The target is ribose 5-phosphate isomerase B.

Target sequence: MASKIIAIACDHGGFGLKSTLVEELKKQGFDILDLGCNTTDSVDYPDYAYKLAQAIKDGQAERGIVVCGSGIGISIAVNRFPEVRCALIHDALGARMCREHNDANVIAFGDRMIGVATALDAMNVFLNTEFEGGRHARRVEKLSNPPV

Starting antibody Fv, with VH and VL each numbered sequentially: VH: EVQLQESGPSLVKPSQTLSLTCSVTGDSITLRHWSWIRKFPGNKLEYMGYIRKKGDTVYHPSLKSRISITRDTSKNQHYLQLSSVTTEDTATYYCANSFKGYWGEGTLVTVSA VL: DIVLTQSPATLSVTPGDSVSLSCRASQSIGLFLHWYQQKSHESPRLLIKYADVRDSGIPSRFSGSGSGTDFTLSINSVETEDFGMYFCQQSSNDSRTFGGGTKLEIK

Predicted starting complex, target first:
């Protein structure tokens, strides 16, 4: 089924939340591909987004989590890769919906926007919710094949 | 656990096609990307190309007129073909899985008349 | 195409020394730089991926740093099993180019 390897990345603004999520994933027995950053010094979020997106593209991980201050920029950056379907989510309902309907393989959090308990709840829902398929599969296929 | 084994001829004549097999055990080839890398005399490494889990291929630009990477999912094997070889293609050939860093043991192929 | 230049070509050290190996790219490759070790008569082993991420099971004495065009592999307190060849590799484009390698040998 889904791999036990989770890719995770952040910029400096998401470092605190990323660290908490990594601890929880380890407790749950996941292998973590921690792509950084691992500093509070200023870094450019696209660099870390692209690291994670390439890890998905290369098959290093099947699922990922990205964090920045708001979650917005890092979610935009990873979605530049067609192999990634990243949902910026704010609660467990968003996590469930992005999995059930959108087959999201990456979620984004904003460290300034989401409380830790809510992020942990949403992460657990993301990891344990299956894609529904059916009518949603046609729409997901269109996401993977945009007009050029 | 995951094991990769290269097999094929150790000697190939110039202008022939080099054909190698990578046999994979412990993982399904449809779930990963699989690549071929070669090491020349003098310790130079060249990434030749890979086949993605979808079945599509990506090749090194300098090889793309001569290289073919294919697979047989029923045998859990993937294959390298390199046409029109010269003595400059003499190398140790490795198959690899980029995800976990799994590499085969490598097989030396000598191209000589 | 993207050229990776490794220096020095050979580095002779005594076990216990700390060393740094350099990899320089001909154009920016962001963080898409990986390090491999290859000992005599063995297959290459992935050490560091994406500039600074140790692969699973790699000892903490190995670390990577850098971005853009300049990258460093550091080995803190070299052990006898560390002697061999070290290669960098980029994954920024389809060539996935390797550097020419650095030989780490006993002094």
């Amino acid at each position: 089924m889904a791999s036990k390897i989770i890719a995770i990345a952040c910029d400096h603004g998401g470092f605190g939340l990323k660290s908490t999520l990594v601890e929880e994933l380890k407790k749950q027995g996941f292998d973590i591909l921690d792509l950084g950053c691992n500093t509070t010094d200023s870094v450019d979020y696209p660099d870390y987004a692209y690291k994670l997106a390439q890890a998905i593209k290369d098959g290093q991980a099947e699922r990922g989590i990205v964090v920045c201050g708001s979650g917005i920029g890092i979610s935009i950056a990873v979605n530049r890769f067609p192999e990634v379907r990243c949902a910026l989510i704010h609660d467990a309902l968003g996590a469930r919906m992005c999995r059930e309907h959108n087959d999201a393989n990456v979620i984004a959090f904003g460290d300034r926007m989401i409380g830790v308990a809510t992020a942990l709840d949403a992460m657990n829902v993301f990891l344990n919710t299956e894609f529904e398929g059916g009518r949603h599969a046609r729409r997901v296929e269109k996401l993977s094949n945009p007009p050029v | 656990e995951v094991q990769l084994q290269e097999s094929g001829p150790s000697l190939v004549k110039p202008s022939q096609t080099l054909s190698l097999t990578c046999s994979v055990t412990g993982d399904s080839i449809t779930l990963r990307h699989w690549s071929w890398i070669r090491k020349f005399p003098g310790n130079k490494l060249e990434y030749m190309g890979y086949i993605r889990k979808k079945g599509d291929t990506v090749y090194h630009p300098s090889l793309k007129s001569r290289i073919s990477i294919t697979r047989d999912t029923s045998k859990n094997q993937h294959y390298l073909q390199l046409s029109s070889v010269t003595t400059e293609d003499t190398a140790t050939y490795y198959c690899a899985n980029s995800f976990k860093g799994y590499w085969g043991e490598g097989t030396l192929v000598t191209v000589s008349a | 195409d993207i050229v990776l230049t490794q220096s020095p070509a050979t580095l002779s050290v005594t076990p216990g020394d700390s060393v740094s190996l350099s990899c320089r790219a001909s154009q920016s490759i962001g963080l898409f730089l990986h390090w491999y070790q290859q000992k005599s008569h063995e297959s290459p082993r992935l050490l560091i991926k994406y500039a600074d991420v140790r692969d699973s099971g790699i000892p903490s004495r190995f670390s990577g740093s850098g971005s853009g065009t300049d990258f460093t592999l550091s080995i803190n307190s070299v052990e006898t099993e560390d002697f061999g060849m070290y290669f960098c590799q980029q994954s920024s484009n389809d060539s996935r180019t390797f550097g020419g390698g650095t030989k780490l040998e006993i002094k």

All structures and binding effects described here come from computation, not from measurement.

## VH L31->K

Is VH L31->K bad news for binding? Yes, predicted binding suffers, and the starting design remains the current lead. L31, in CDR-H1, has no steady contact with the target, and the lysine mutant cannot be placed reliably. No direct interaction of the leucine explains the drop.

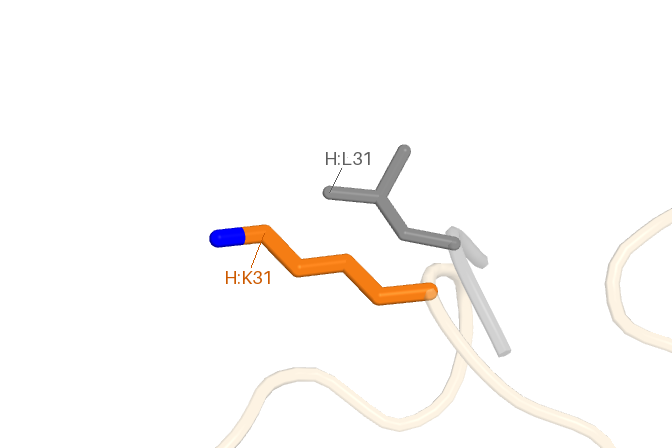
VH L31->K, with the old side chain gray and the new one orange; target residues, blue in these close-ups, are too distant to appear. Dashes in these pictures mark polar contacts in a single prediction; the text goes by what most predictions agree on, which may be fewer bonds.

## VL Y50->E

How does VL Y50->E affect binding? Very unfavourably, by prediction, so it is dropped. This CDR-L2 tyrosine lies against target helix residues K51, Q54 and A55 and hydrogen-bonds to target D58. With glutamate, the binding mode becomes uncertain. Losing the ring probably removes important packing, and the new negative charge may repel D58.

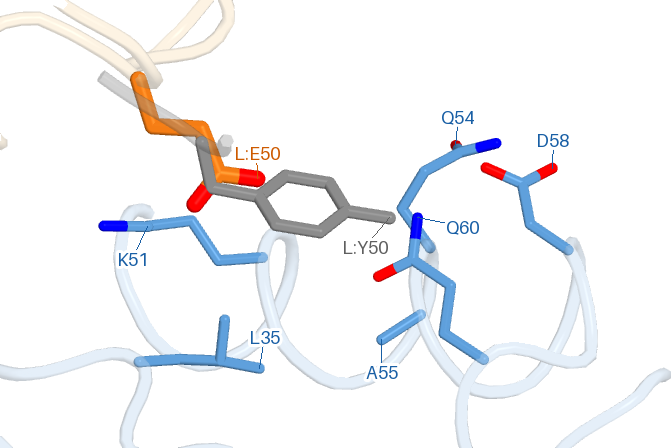
VL Y50->E among target L35, K51, Q54, A55, D58 and Q60.

## VL S91->N

Would VL S91->N make a stronger or a weaker candidate? Stronger, the prediction suggests, and it becomes the current lead. The CDR-L3 serine hydrogen-bonds to target Q54 through both backbone and side chain, whereas asparagine bonds to target D58. Its longer side chain ends in an amide, which plausibly reaches that carboxylate more easily.

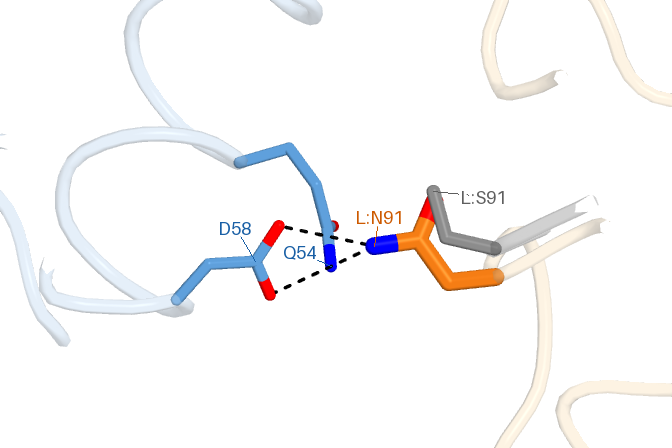
VL S91->N beside target Q54 and D58.

## VH F99->L

Is VH F99->L deleterious to binding? No, it is predicted to be advantageous, and it joins VL N91 in the current lead. In CDR-H3, phenylalanine rests against target loop residues G59 and Q60. Leucine instead leans on target D58, and its backbone hydrogen-bonds to Q60. A smaller side chain that is still hydrophobic may let the backbone settle into a better position.

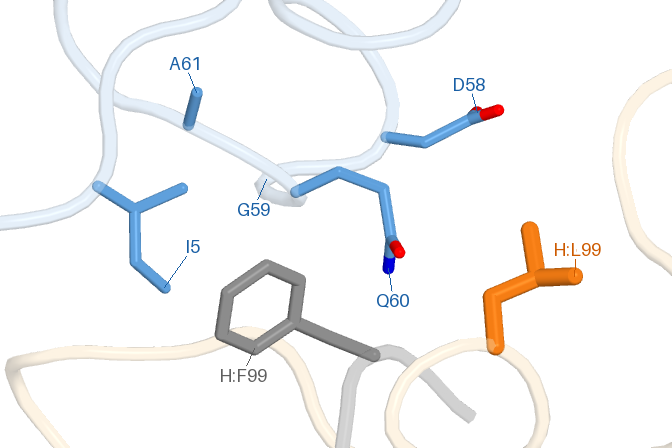
VH F99->L near target I5, D58, G59, Q60 and A61.

## VH L31->K with VL N91 and VH L99

Does VH L31->K spell trouble in this background? No, predicted binding rises, and the substitution is kept. Neither leucine nor lysine touches the target steadily here, although a salt bridge appears elsewhere, between VL D94 and target K57. Any benefit is presumably indirect. The same substitution fared worse in the starting design, so its effect seems to depend on the rest of the antibody.

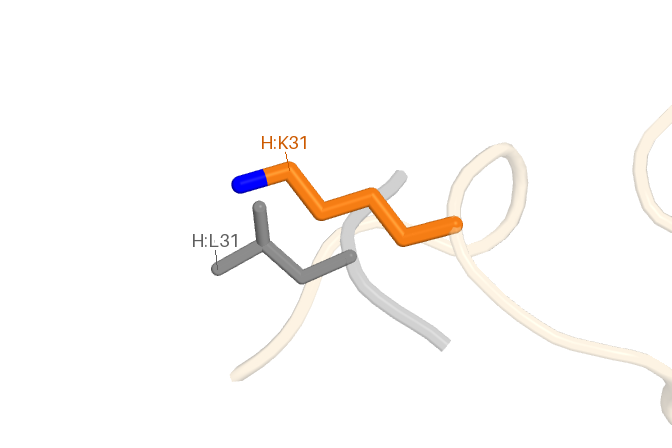
VH L31->K, with no target residue near enough to draw.

## VL V53->I

What effect does VL V53->I have on binding? A strongly unfavourable one in the prediction, so valine stays. V53, in CDR-L2, makes a hydrophobic contact with target loop residue L35, while the isoleucine mutant has no dependable placement. Isoleucine is only one carbon larger, which suggests that this spot is sensitive to exact shape.

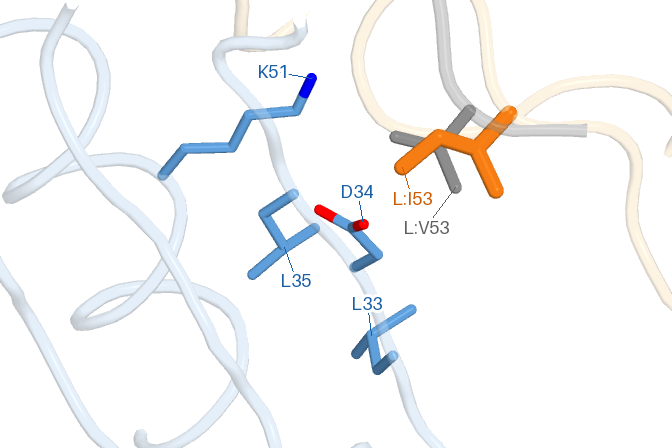
VL V53->I next to target L33, D34, L35 and K51.

## VH K53->Y

Is the VH K53->Y mutant a stronger or a weaker prospect? Much weaker, as modelled, and it is set aside. Neither residue at this CDR-H2 position holds a steady contact with the target. The salt bridge from VL D94 to target K57 disappears, but that distant change does not clearly account for so large a decline.

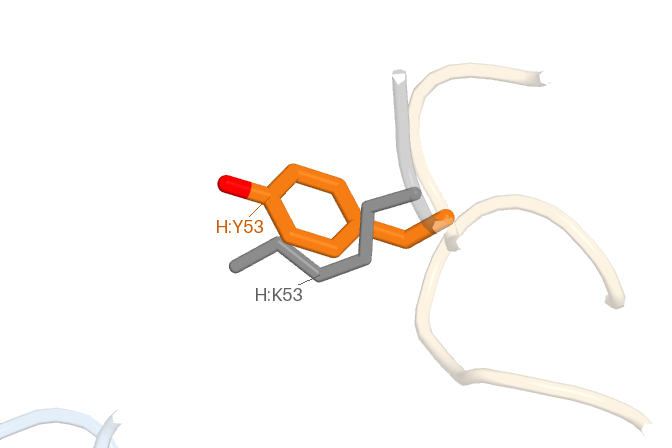
VH K53->Y, with no target residue within drawing range.

## VL N91->S

Does the reversion VL N91->S harm binding? Yes, it is predicted to be severely deleterious, and asparagine is retained. In the current lead, N91 hydrogen-bonds to target D58 and, through its backbone, to target Q54. With serine, the complex can no longer be modelled with confidence. The shorter side chain probably cannot maintain the link to D58.

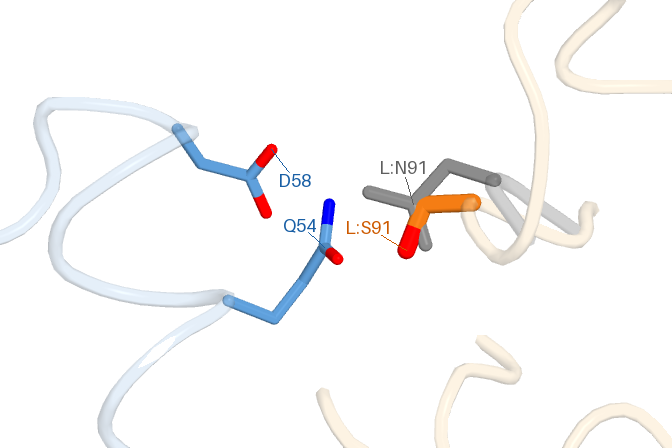
VL N91->S alongside target Q54 and D58.

## VL Y50->Q

Is VL Y50->Q bad news for the interface? Yes, computed binding suffers greatly, and the current lead stands. The tyrosine now touches target L35 and Q60 as well as K51, Q54 and A55, and still hydrogen-bonds to D58. Glutamine leaves the antibody's position unresolved. Because glutamine is neutral, charge repulsion cannot be the whole story at this position: the ring's broad surface likely matters too.

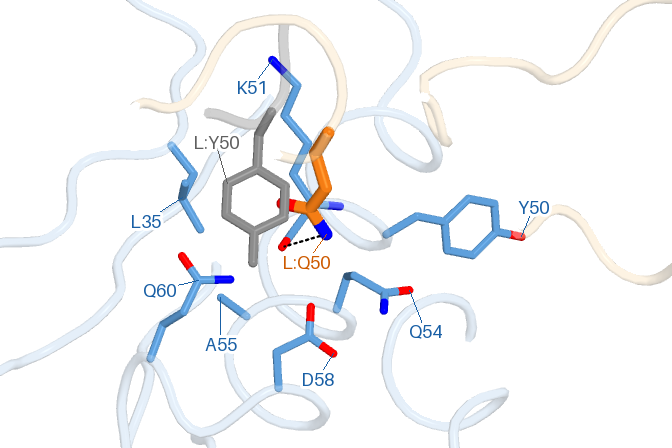
VL Y50->Q surrounded by target L35, Y50, K51, Q54, A55, D58 and Q60.

## VL D52->Q

How would you characterise the effect of VL D52->Q? It is predicted to be highly unfavourable, so aspartate stays. D52, in CDR-L2, forms a salt bridge with target K51, and the glutamine mutant yields no trustworthy binding mode. An amide can hydrogen-bond to lysine but cannot pair with its charge. That loss is the likely cause, though the added length could contribute.

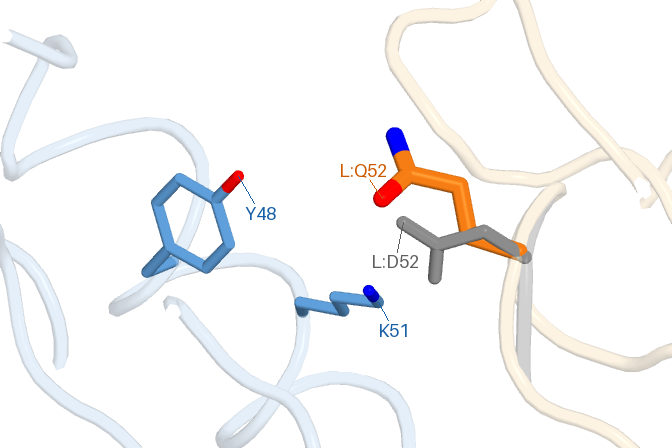
VL D52->Q, laid onto the earlier design's pose, near target Y48 and K51.

## VH L99->T

Would VH L99->T strengthen or weaken the candidate? It is expected to weaken it greatly, and it is not carried forward. Leucine sits against target D58 while its backbone bonds to target Q60; with threonine, the arrangement is uncertain. Threonine is shorter, more polar and branched close to the backbone. Taken with the phenylalanine result, this suggests a preference for a medium-sized hydrophobic side chain.

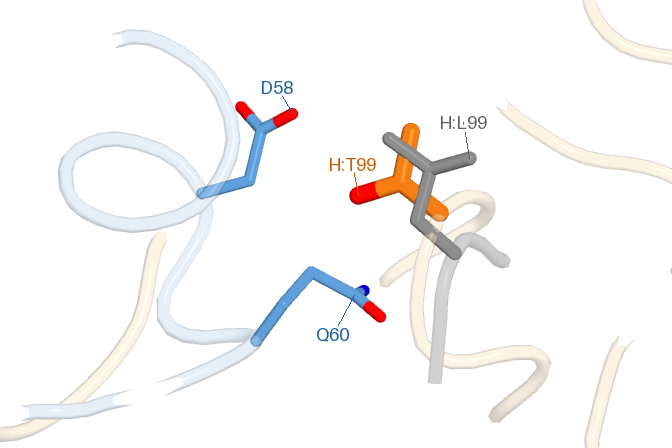
VH L99->T beside target D58 and Q60.

## VL V53->P

Is VL V53->P detrimental to binding? Yes, heavily so in the prediction, and the current lead is unchanged. Valine nestles against target L35, whereas the proline mutant cannot be positioned reliably. Proline is similar in size, but it restricts the backbone and lacks an amide hydrogen, so it may distort CDR-L2. As with isoleucine, being nonpolar does not seem to be enough.

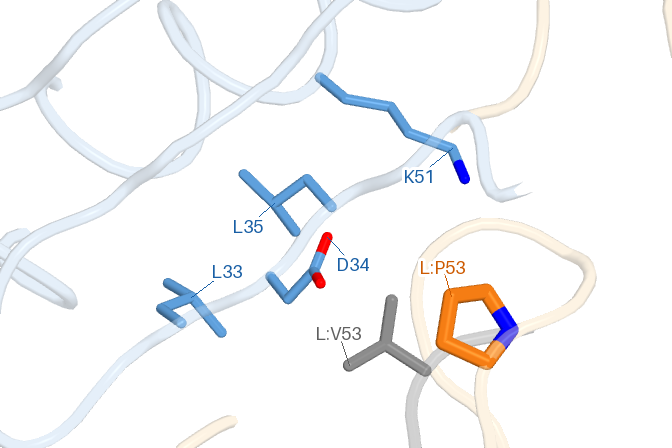
VL V53->P close to target L33, D34, L35 and K51.

## VL Y50->W

Is VL Y50->W unwelcome news for binding? Yes, modelled binding falls sharply, and tyrosine is kept. Tyrosine fits among target L35, K51, Q54, A55 and Q60 while bonding to D58, but tryptophan gives no convincing complex. It is aromatic, yet bulkier and without a hydroxyl. Together with glutamate and glutamine, it suggests that the site needs both tyrosine's shape and its hydrogen-bonding tip.

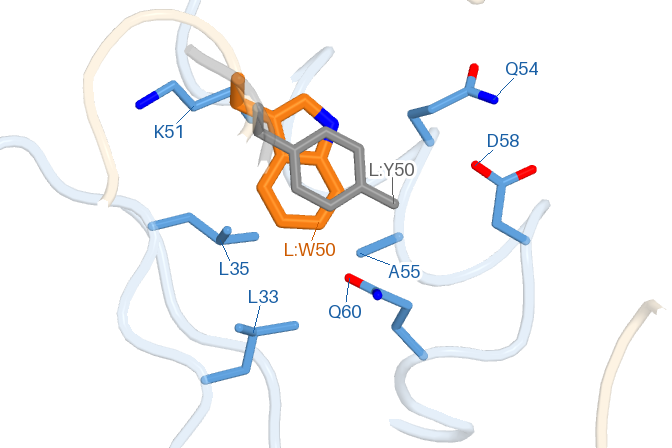
VL Y50->W amid target L33, L35, K51, Q54, A55, D58 and Q60.

## VL G30->Y

What does VL G30->Y do to binding? The predicted effect is favourable, and this mutant becomes the current lead. Neither glycine nor tyrosine at this CDR-L1 position contacts the target steadily, and the salt bridge between VL D94 and target K57 is lost. The contacts therefore do not explain the gain. One possibility is that replacing a flexible glycine steadies the loop carrying VL L31 and F32.

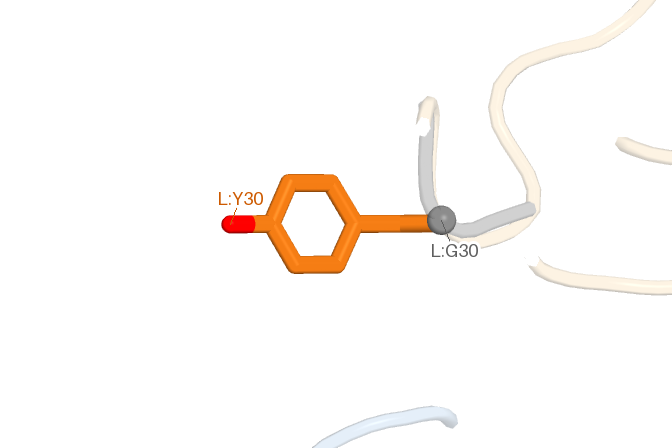
VL G30->Y, with no target residue close enough to show.

## VL N91->S with VL Y30

With VL Y30 in place, is VL N91->S a stronger or a weaker candidate? Weaker, according to the prediction, so asparagine stays. Serine preserves the backbone hydrogen bond to target Q54 but lacks the bond to target D58.

Elsewhere, VH K53 gains a salt bridge with target E62, and VH K100 rests against target Q60 and hydrogen-bonds to its backbone, while VH L99 loses its own backbone bond to Q60. The new contacts apparently do not make up for those lost.

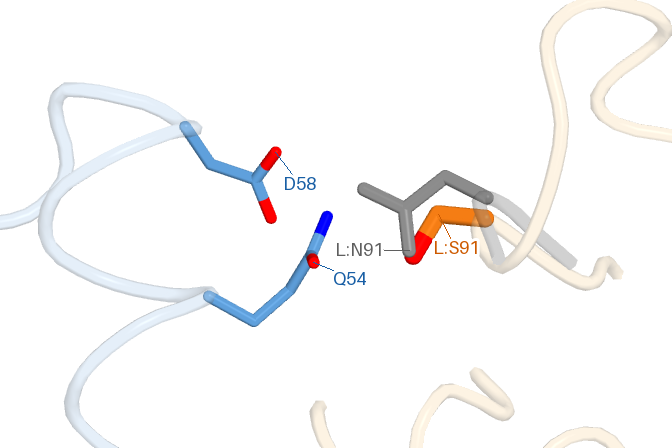
VL N91->S shown with target Q54 and D58.

## VH R52->M

Is VH R52->M deleterious to binding? No, it is predicted to be about neutral, and the current lead keeps its arginine. This CDR-H2 residue forms a salt bridge with target E83 in the starting design, but has no steady contact in the current lead. Methionine makes none either, which probably explains why removing the charge matters so little.

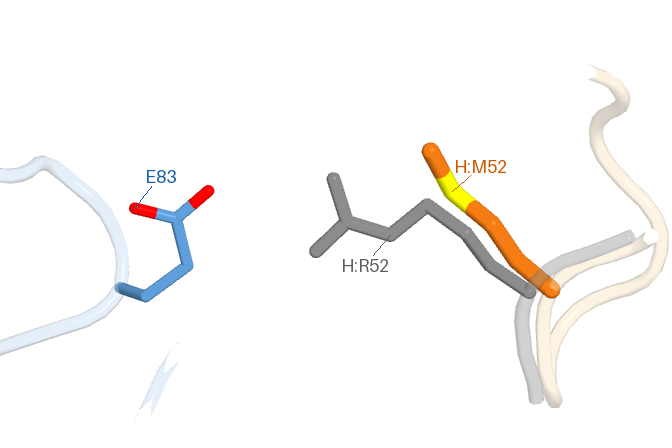
VH R52->M near target E83.

## The resulting design

The best design overall carries VH L31->K + VH F99->L + VL G30->Y + VL S91->N. It is predicted to bind far better than the starting antibody, and its interface is modelled with confidence.

Final sequence: VH: EVQLQESGPSLVKPSQTLSLTCSVTGDSITKRHWSWIRKFPGNKLEYMGYIRKKGDTVYHPSLKSRISITRDTSKNQHYLQLSSVTTEDTATYYCANSLKGYWGEGTLVTVSA VL: DIVLTQSPATLSVTPGDSVSLSCRASQSIYLFLHWYQQKSHESPRLLIKYADVRDSGIPSRFSGSGSGTDFTLSINSVETEDFGMYFCQQNSNDSRTFGGGTKLEIK

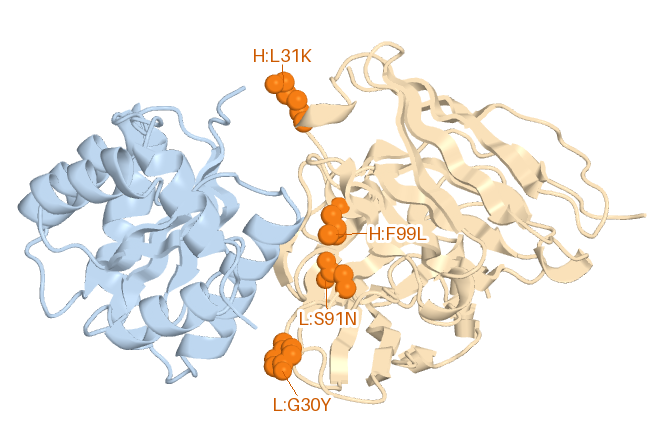
The whole final complex, with the target pale blue, the antibody pale orange and the side chains that differ from the start as orange spheres.

## What this target wants from a binder

The predictions favour a binder that covers the target's helical face from D47 to D58 and reaches loop residues L35 and Q60, mainly through VL. At the centre, they favour tyrosine at VL 50, lying against target K51, Q54, A55 and Q60, with hydrogen bonds to D58 and, through its backbone, to K51. Target D58 also takes a hydrogen bond from asparagine at VL 91 and contact from a medium-sized hydrophobic leucine at VH 99.

Around this core, the favoured residues are an acidic VL D52 opposite target K51 and a compact VL V53 against target L35. VL L31 covers target D47 and K51, VL F32 covers target Y50 and Q54, and framework VL K49 hydrogen-bonds to target Q60, although none of these antibody positions is varied here. VH K31, VH K53 and VL Y30 are preferred for reasons the contacts leave unclear, while the salt bridges to target K57 and E83 appear dispensable.

The predictions argue against replacing VL Y50, even with tryptophan, neutralising VL D52, or reshaping VL V53. They also disfavour serine at VL 91, threonine or the bulkier phenylalanine at VH 99, and tyrosine at VH 53.